Engineer: The target is a DivIVA domain-containing protein from Boudabousia.

Target sequence: MFSRVGSLRKGYSVAEVDAFLEEARAAYEGDSTEVDANTVLEKVFKEERGGYSRVEVDTTLDRLIAAFVKRDRADFVNRNGQQAWLDFVAERAATLYPRLLAEAGQRFPSPKRGYPGYRRSEVDEFMNVISAFFNDGSDLTANDVRTVVFRSARGSKAYDEAVVDAYLNRVLEVMLAVE

Starting binder: SEEEAEKIIAEIEEAIITGKKELKKEFKGKDPKSKEYQEAKFEFKGPLQIKLKAAKALKSAIKFENKLLQ

The predicted pose of the binder on its target:
């Protein structure tokens, strides 16, 4: 059970977190196939006053993701061999390359009209760091991706937050597979 | 097996060395920041770098598992 935030602050929905963690437990124990590492990475909870601490829930989700990744790797290697696993991870990484190759300022769509987004210059700078990791083997960690922060921007100076977040979650998934 | 993982790592490391030489030769005198060079990097080196990292992580996982079974 997670700590609750104060009644004047928002945390994650207690009902949604509890339901999702029960689904995840069932999937981890082999009773279901509805949850995997990607499901956890993409999960978005409604927020409510007096809900669960977002930091505590996020920390638990990170541990759950790592556990699913490790189990999936072991299962995959047992069924298909080591070389097949390496090819699979490389294929997943390759899906990330088109956005890394795109021109700075043109890597992601703009946010919807009237909504703020992430500052393009800061996202593009981080995309260059990701490129160095994939091409040159530089020292980027899953934690670096998880904790990156971008300043807000609007209009033509911004990228859509949801699209950037989804992309970085895919980057994180690949990085967890190679750590 | 751990021995299989070590062989795979060595093969990937050798392929990376070869790929780096070929890229430098092909793009000698060209702008290293050009889109053409970056595309070539992703085509030839990128997959090998990721495979190397994955292979090392897999070897470590196998090594750890073997230690627990002793």
């Amino acid at each position: 059970m997670f700590s609750r935030v104060g009644s004047l602050r928002k945390g994650y929905s207690v009902a949604e977190v509890d339901a999702f963690l029960e689904e995840a437990r069932a999937a981890y124990e082999g009773d279901s196939t509805e949850v995997d590492a990607n499901t956890v990475l993409e999960k978005v909870f409604k927020e409510e006053r007096g809900g669960y601490s977002r930091v505590e829930v996020d920390t638990t989700l990170d541990r759950l993701i790592a556990a699913f990744v490790k189990r999936d790797r072991a299962d995959f290697v047992n069924r298909n061999g080591q070389q097949a696993w390496l090819d699979f991870v490389a294929e997943r990484a390759a899906t990330l390359y088109p956005r890394l190759l795109a021109e700075a300022g043109q890597r992601f769509p703009s946010p919807k009209r009237g909504y703020p987004g992430y500052r393009r210059s800061e996202v593009d700078e981080f995309m260059n760091v990701i490129s160095a990791f994939f091409n040159d083997g530089s020292d980027l960690t899953a934690n670096d991706v998880r904790t990156v922060v971008f300043r807000s921007a609007r209009g033509s100076k911004a990228y859509d937050e949801a699209v950037v977040d989804a992309y970085l979650n895919r980057v994180l998934e690949v990085m967890l597979a190679v750590e | 097996s751990e021995e299989e993982a070590e062989k795979i790592i060595a093969e990937i490391e050798e392929a990376i060395i070869t790929g780096k030489k070929e890229l430098k030769k092909e793009f000698k005198g060209k702008d290293p920041k050009s889109k053409e060079y970056q595309e070539a990097k992703f085509e030839f080196k990128g997959p090998l770098q990721i495979k190397l990292k994955a292979a090392k992580a897999l070897k470590s996982a196998i090594k750890f598992e073997n230690k627990l079974l002793q």

Analyst: Every structure and every shift in binding here is a prediction, not a measurement.

Engineer: How would binding shift if the binder took on p.Glu4Ala + p.Glu39Asp + p.Gln49Asn + p.Ile50Pro? On the target, the first three touch Gln82, Leu101 and Asn135 respectively, while Ile50 lies against Val89, Ala93, Phe133 and Phe134.

Analyst: It would likely weaken sharply. Ala4 lets go and Asp39 only grazes the target, though Asn49 hydrogen-bonds to the backbone of target Phe134. Pro50 keeps just the phenylalanines. Proline is a likely culprit, since it also strains the binder's second helix.

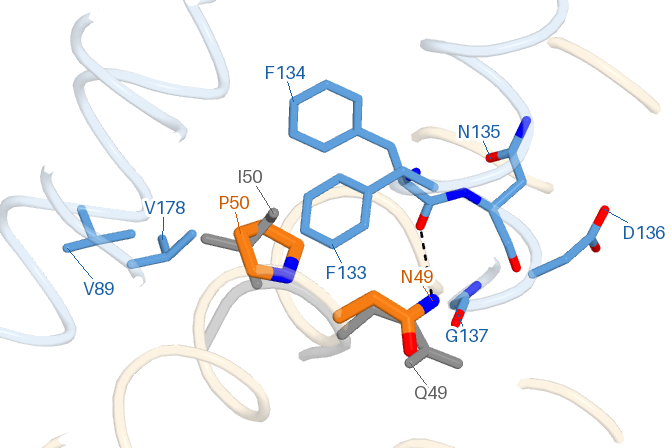
Binder p.Ile50Pro and p.Gln49Asn near target Val89, Phe133 and Phe134, with old side chains gray, new ones orange and target residues blue. Each close-up shows one of several predicted models, with close polar atoms joined by dashes; a bond that most other predictions lack is treated as absent in the text.

Engineer: Identify the impact of p.Glu39Val + p.Lys41Leu + p.Ala55Val + p.Leu58Ala. In order, they touch target Leu101; Asn135 and Asp136; Leu86; and Arg73, Val77 and Gln82.

Analyst: Predicted binding falls steeply, and no reliable complex emerges. Losing binder Lys41's salt bridge to target Asp136 and most of binder Leu58's bulk could both matter.

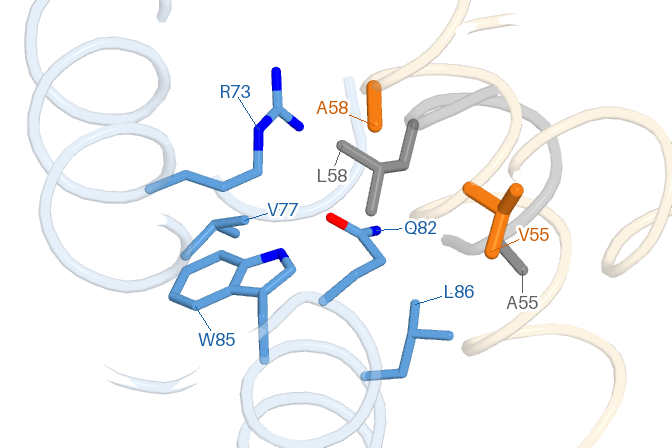
Binder p.Leu58Ala and p.Ala55Val near target Arg73, Val77 and Leu86.

Engineer: I'm thinking about p.Glu13Lys + p.Phe42Lys + p.Lys45Ser + p.Ala55Phe. Glu13 has no lasting contact. Phe42 nestles among target Tyr97, Leu100, Leu101, Ser131 and Asn135, Lys45 pairs with target Asp136, and Ala55 meets target Leu86. Worth it?

Analyst: Probably not; a large loss is predicted, with the binder's placement uncertain. I suspect position 42 most, because a charge replaces an aromatic ring in a largely hydrophobic patch.

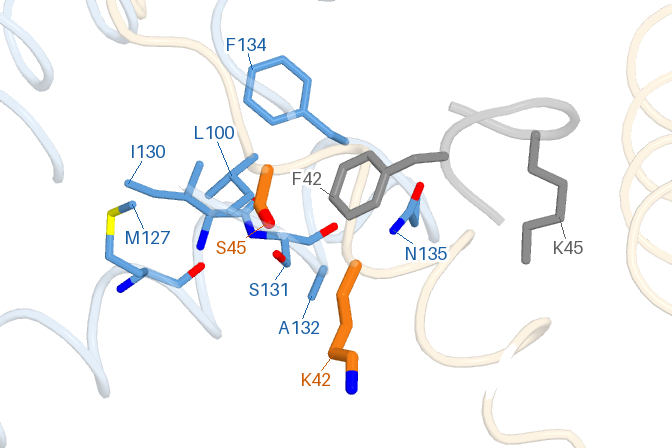
Binder p.Phe42Lys and p.Lys45Ser, laid onto the earlier design's pose, near target Leu100, Ser131 and Asn135.

Engineer: Does p.Ile8Thr + p.Lys41His + p.Lys45His + p.Lys51Asp enhance binding? Ile8 skims the target. Lys41 and Lys45 form salt bridges with target Asp136, and Lys51 with target Asp87.

Analyst: No, predicted binding drops heavily, with no dependable docking. Histidine is mostly neutral, and binder Asp51 would face a like charge, so the mutant probably forfeits those ion pairs together.

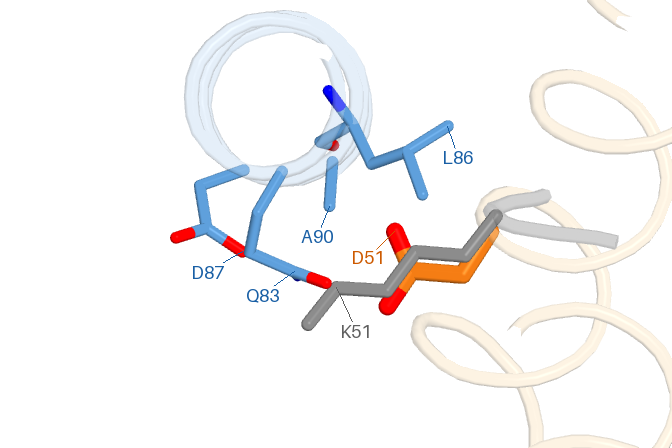
Binder p.Lys51Asp near target Leu86, Asp87 and Ala90.

Engineer: How would binding shift with p.Gln49Lys + p.Lys51Ile? Gln49 rests on target Asn135. Lys51 runs along target Leu86 and Ala90 as well as pairing with Asp87.

Analyst: It would likely be much weaker, and the binder finds no convincing position. Isoleucine can offer hydrophobic contact but no charge for target Asp87. That may be the cost, though binder Lys49 could contribute.

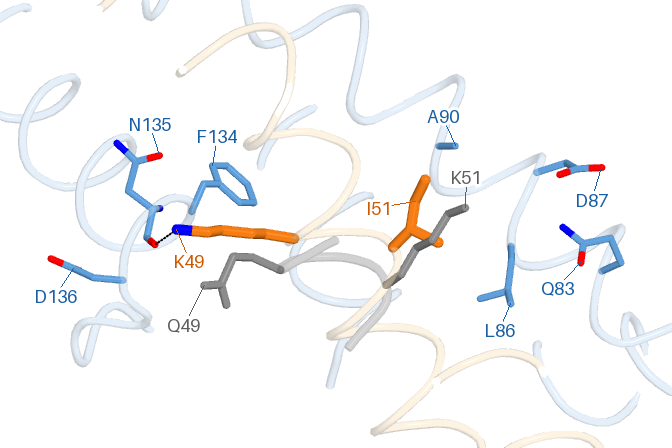
Binder p.Lys51Ile and p.Gln49Lys near target Asp87 and Asn135.

Engineer: Identify the impact of p.Gln49Phe + p.Ala55Phe, which sit against target Asn135 and Leu86 respectively.

Analyst: Predicted strength decreases greatly, again without a trustworthy complex. Either ring may be too bulky. Every mutant enlarging binder Ala55 has fared badly, suggesting little room there, but each has other changes too.

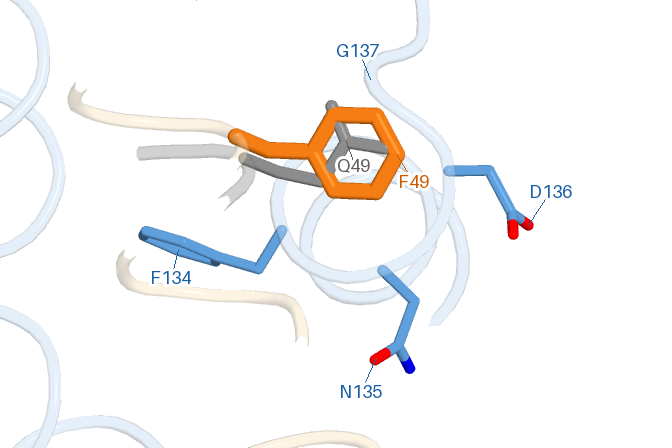
Binder p.Gln49Phe near target Phe134, Asn135 and Asp136.

Engineer: Is p.Lys53Arg + p.Ala54Ile + p.Ala57Tyr + p.Ala61Thr worth it? Lys53 touches target Phe133, Gly137 and Val178, and Ala57 touches target Val178 and Glu179. Ala54 brushes the target around Trp85, and Ala61 at Arg73.

Analyst: Probably not; binding is predicted to fall a long way, and the fit is unresolved. Enlarging all these side chains at once may hold the binder's second helix off the target.

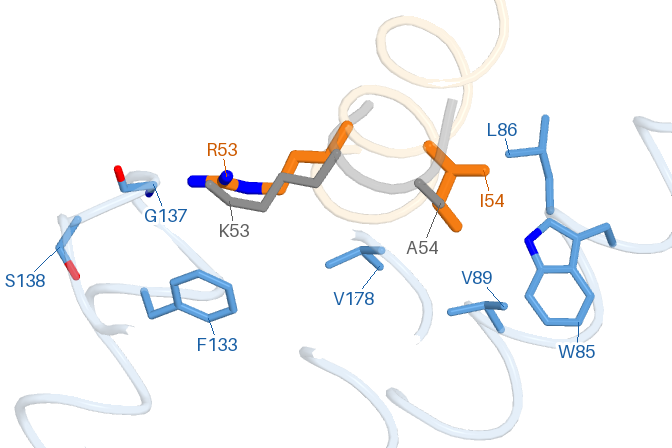
Binder p.Lys53Arg and p.Ala54Ile near target Trp85, Phe133 and Val178.

Engineer: Does p.Lys51Arg + p.Ile62Tyr enhance binding? Lys51 is the partner of target Asp87, and Ile62 just reaches target Gln82.

Analyst: No, it reduces predicted binding. Binder Arg51 keeps the salt bridge and still lies along target Leu86 and Ala90, while binder Tyr62 makes only glancing contact. The contacts don't explain the loss.

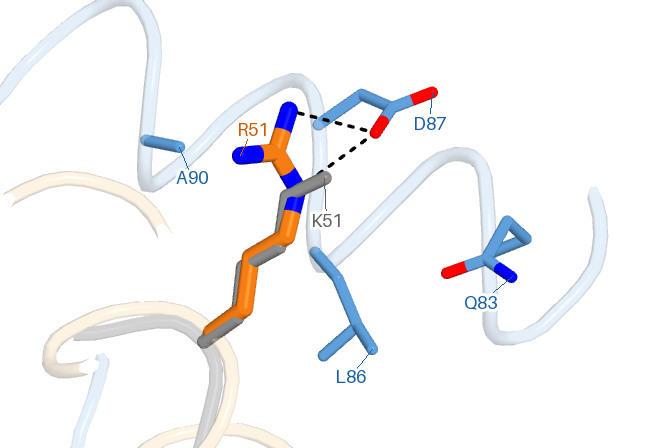
Binder p.Lys51Arg near target Leu86, Asp87 and Ala90.

Engineer: How would binding shift with p.Ser1Asp + p.Ala5Glu + p.Glu43Thr + p.Leu58Phe? Ser1 makes a backbone hydrogen bond to target Gln82, which Ala5 grazes. Glu43 has no regular partner, and Leu58 meets target Arg73, Val77 and Gln82.

Analyst: It would likely weaken greatly. Binder Phe58 keeps leucine's partners, but Asp1 disengages and Glu4 slips off target Gln82. The start of the binder's first helix seems to lose its grip.

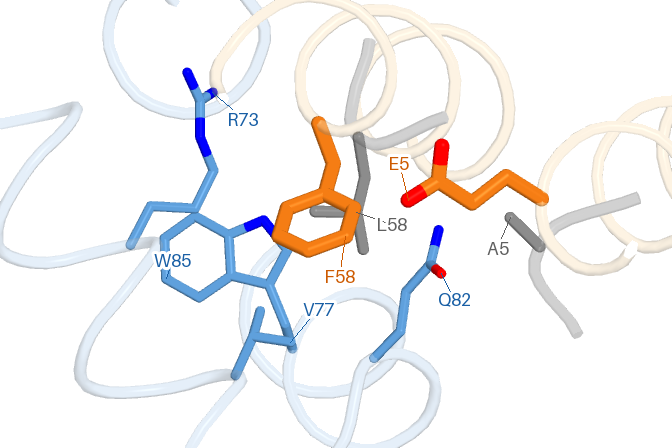
Binder p.Leu58Phe and p.Ala5Glu near target Arg73, Val77 and Gln82.

Engineer: Identify the impact of p.Glu4Asp + p.Leu58Phe. Both original residues touch target Gln82.

Analyst: Predicted strength drops sharply. Binder Asp4 makes no lasting contact, and Ser1 loses its hydrogen bond. Phe58 again keeps its neighbours, yet its ring might displace the binder's N-terminus. Neither mutant isolates that effect.

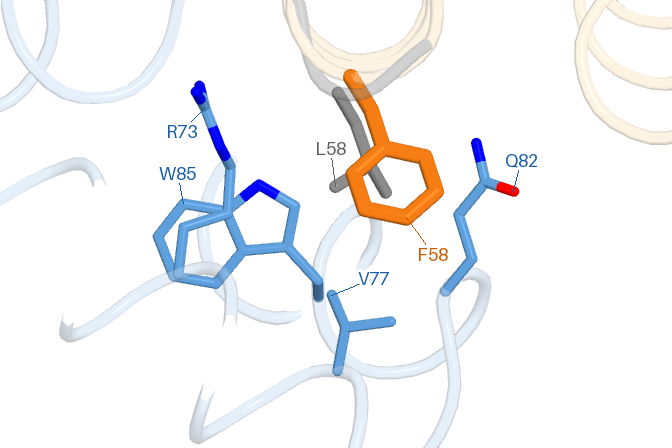
Binder p.Leu58Phe near target Arg73, Val77, Gln82 and Trp85.

Engineer: I'm thinking about p.Glu4Thr + p.Lys45Phe. Glu4 leans on target Gln82, and Lys45 forms a salt bridge with target Asp136. Worth it?

Analyst: Probably, yes. A gain is predicted, and both changes carry forward into the best design so far. Thr4 still touches target Gln82, and Phe45 lies on target Asn135. Binder Phe42 and Gly46 gain backbone hydrogen bonds to target Asn135 and Tyr97 respectively. Closer seating may outweigh the lost ion pair, though either change could be responsible.

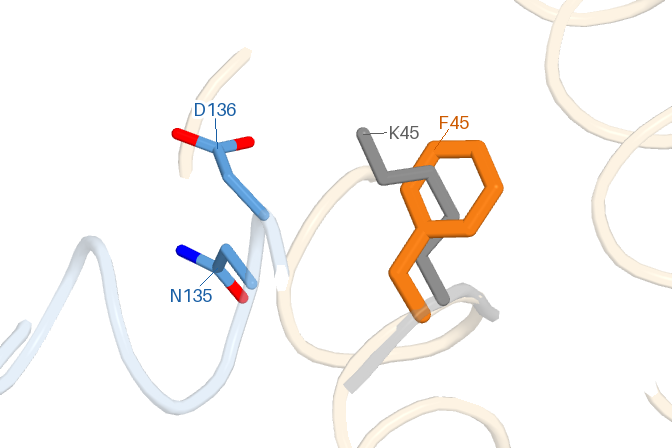
Binder p.Lys45Phe near target Asn135 and Asp136.

Engineer: Does p.Ala5Glu + p.Phe45Tyr enhance that design's binding? Ala5 now has a backbone hydrogen bond to target Gln82, and Phe45 covers target Asn135.

Analyst: No, predicted binding is far weaker. Glu5 hydrogen-bonds to target Gln82, but binder Ser1 and Thr4 lose hold of it. Tyr45 only skims the target, and binder Gly46 loses its bond to target Tyr97. Added polarity may unsettle both patches.

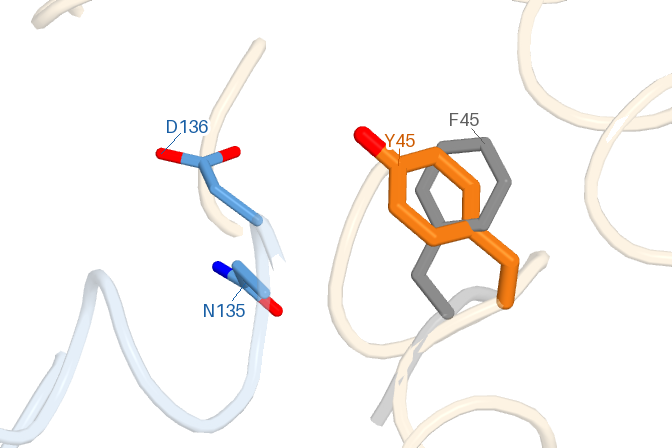
Binder p.Phe45Tyr near target Asn135 and Asp136.

Engineer: How would binding shift with p.Gly46Val + p.Lys53Met? Gly46's backbone bonds to target Tyr97. Lys53 lies along target Phe133 and Val178 and hydrogen-bonds to the backbone of Gly137.

Analyst: It would likely weaken a great deal, with no credible docking. Valine may block the close approach glycine allows, and methionine lacks lysine's hydrogen-bonding amine.

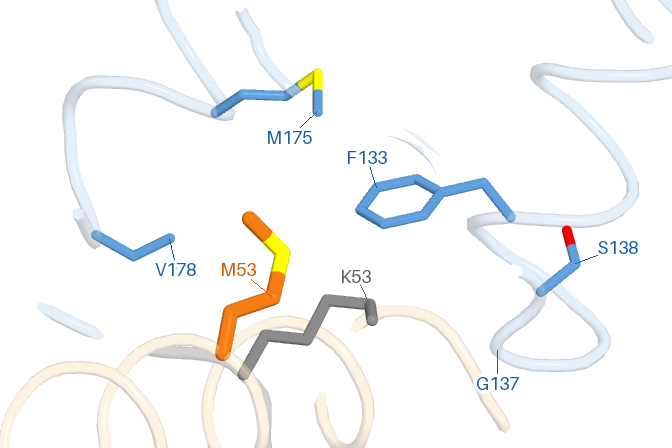
Binder p.Lys53Met near target Phe133, Gly137 and Val178.

Engineer: Identify the impact of p.Ala5Leu + p.Ile12Met + p.Lys35Phe + p.Gln49Leu. Ala5 bonds to target Gln82, Ile12 and Lys35 graze target Leu86 and Leu101 respectively, and Gln49 spans target Phe134 through Gly137.

Analyst: Predicted strength increases, so all four join the best design so far. Leu5 settles against target Gln82, Phe35 against target Leu101, and Leu49 against target Asn135 and Asp136. Met12 makes no persistent contact. Binder Gln38 also gains a hydrogen bond to target Asn135. Extra hydrophobic packing plausibly helps, but no change can take the credit alone.

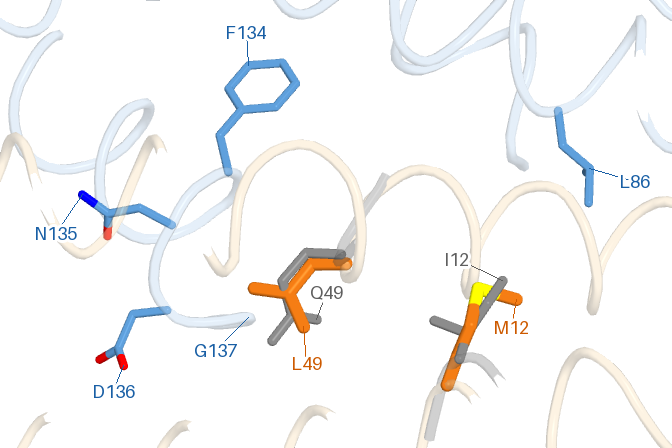
Binder p.Gln49Leu and p.Ile12Met near target Leu86, Asn135 and Asp136.

Engineer: Is p.Ile8Glu + p.Ala54Tyr worth adding? Ile8 brushes target Gln83 and Leu86, and Ala54 lightly touches target Trp85, Leu86, Val89 and Val178.

Analyst: Probably not; binding is predicted to fall. Glu8 loses contact, while Tyr54 reaches target Arg73, Gln82, Leu86 and Val178. Binder Ser1 and Leu5 come away from target Gln82, so the ring may gain its contacts at their expense.

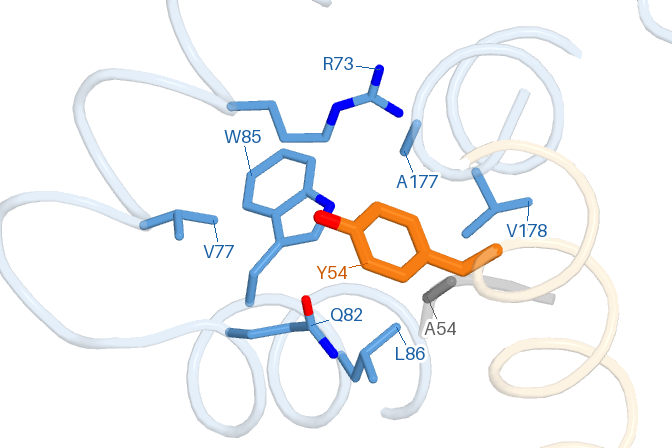
Binder p.Ala54Tyr near target Arg73, Gln82, Leu86 and Val178.

Engineer: Does p.Gln38Ile + p.Leu58Lys enhance binding? Gln38 hydrogen-bonds to target Asn135, and Leu58 sits against target Arg73, Val77 and Gln82.

Analyst: No, predicted binding is greatly reduced, and the arrangement is uncertain. Isoleucine cannot make that side-chain hydrogen bond, and lysine would put a positive charge beside target Arg73 and the nonpolar Val77.

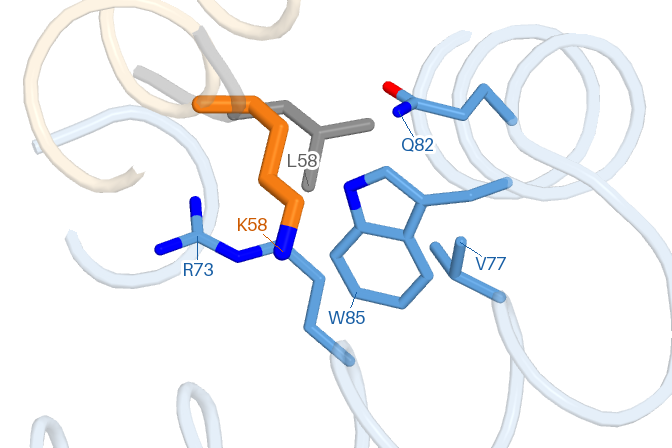
Binder p.Leu58Lys near target Arg73, Val77 and Gln82.

Engineer: How would binding shift with p.Leu5Phe + p.Ile50Leu? Leu5 touches target Gln82, and Ile50 sits among target Ala90, Ala93, Phe134, Val174 and Val178.

Analyst: It would likely weaken. Phe5 stays on target Gln82, and Leu50 trades target Ala90 for Val89 while keeping its other partners. Side-chain shape may matter, but the contacts give no clear cause.

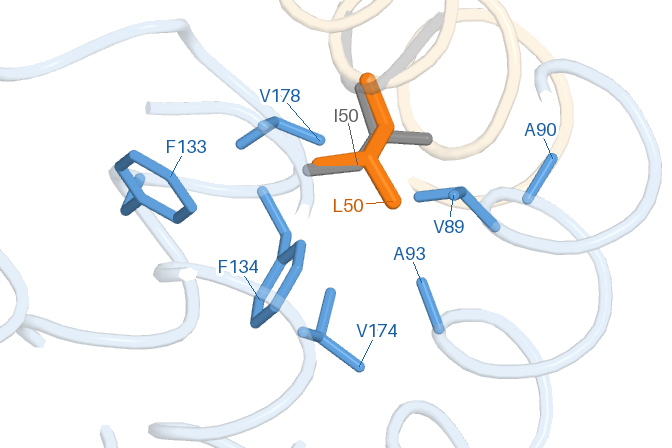
Binder p.Ile50Leu near target Val89, Ala90, Ala93 and Phe134.

Engineer: Which design is best overall?

Analyst: The one carrying p.Glu4Thr + p.Ala5Leu + p.Ile12Met + p.Lys35Phe + p.Lys45Phe + p.Gln49Leu. It is predicted to bind far better than the start, with a confidently modelled interface.

Final binder: SEETLEKIIAEMEEAIITGKKELKKEFKGKDPKSFEYQEAKFEFFGPLLIKLKAAKALKSAIKFENKLLQ

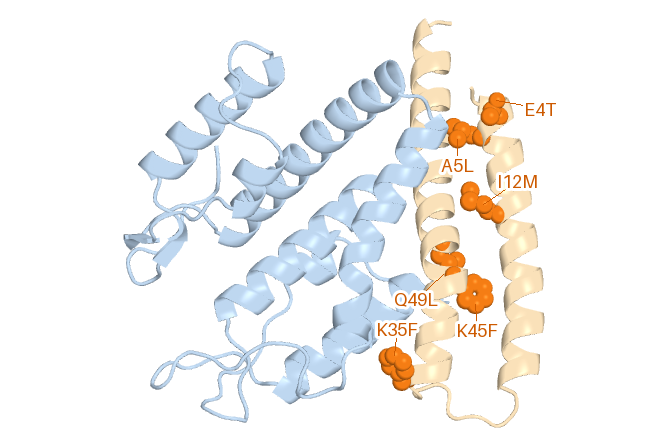
The whole final complex, with the target pale blue, the binder pale orange and side chains that differ from the start as orange spheres.

Engineer: What does this target want from a binder?

Analyst: The predictions favor an interface carried by the binder's second helix, with hydrophobic anchors: Phe42 at target Tyr97, Leu100 and Leu101, Ile50 at target Ala93 and Phe134, and Leu58 at target Arg73 and Val77. They also favor binder Phe35 on target Leu101, and binder Phe45 and Leu49 over target Asn135.

The favored design keeps binder Lys41 and Lys51 paired with target Asp136 and Asp87 respectively, Gln38 bonded to target Asn135, and Lys53 along target Phe133 and Val178. At the binder's N-terminus, Ser1 and Leu5 hold target Gln82.

The predictions argue against charges or proline at the anchors, removing the positive charge at binder position 51, and enlarging binder Gly46, Ala54, Ala55 or Ala57. Even conservative swaps at positions 45, 50 and 51 appear in weaker-binding models. Since every mutant combines changes, these preferences for single positions remain inferences.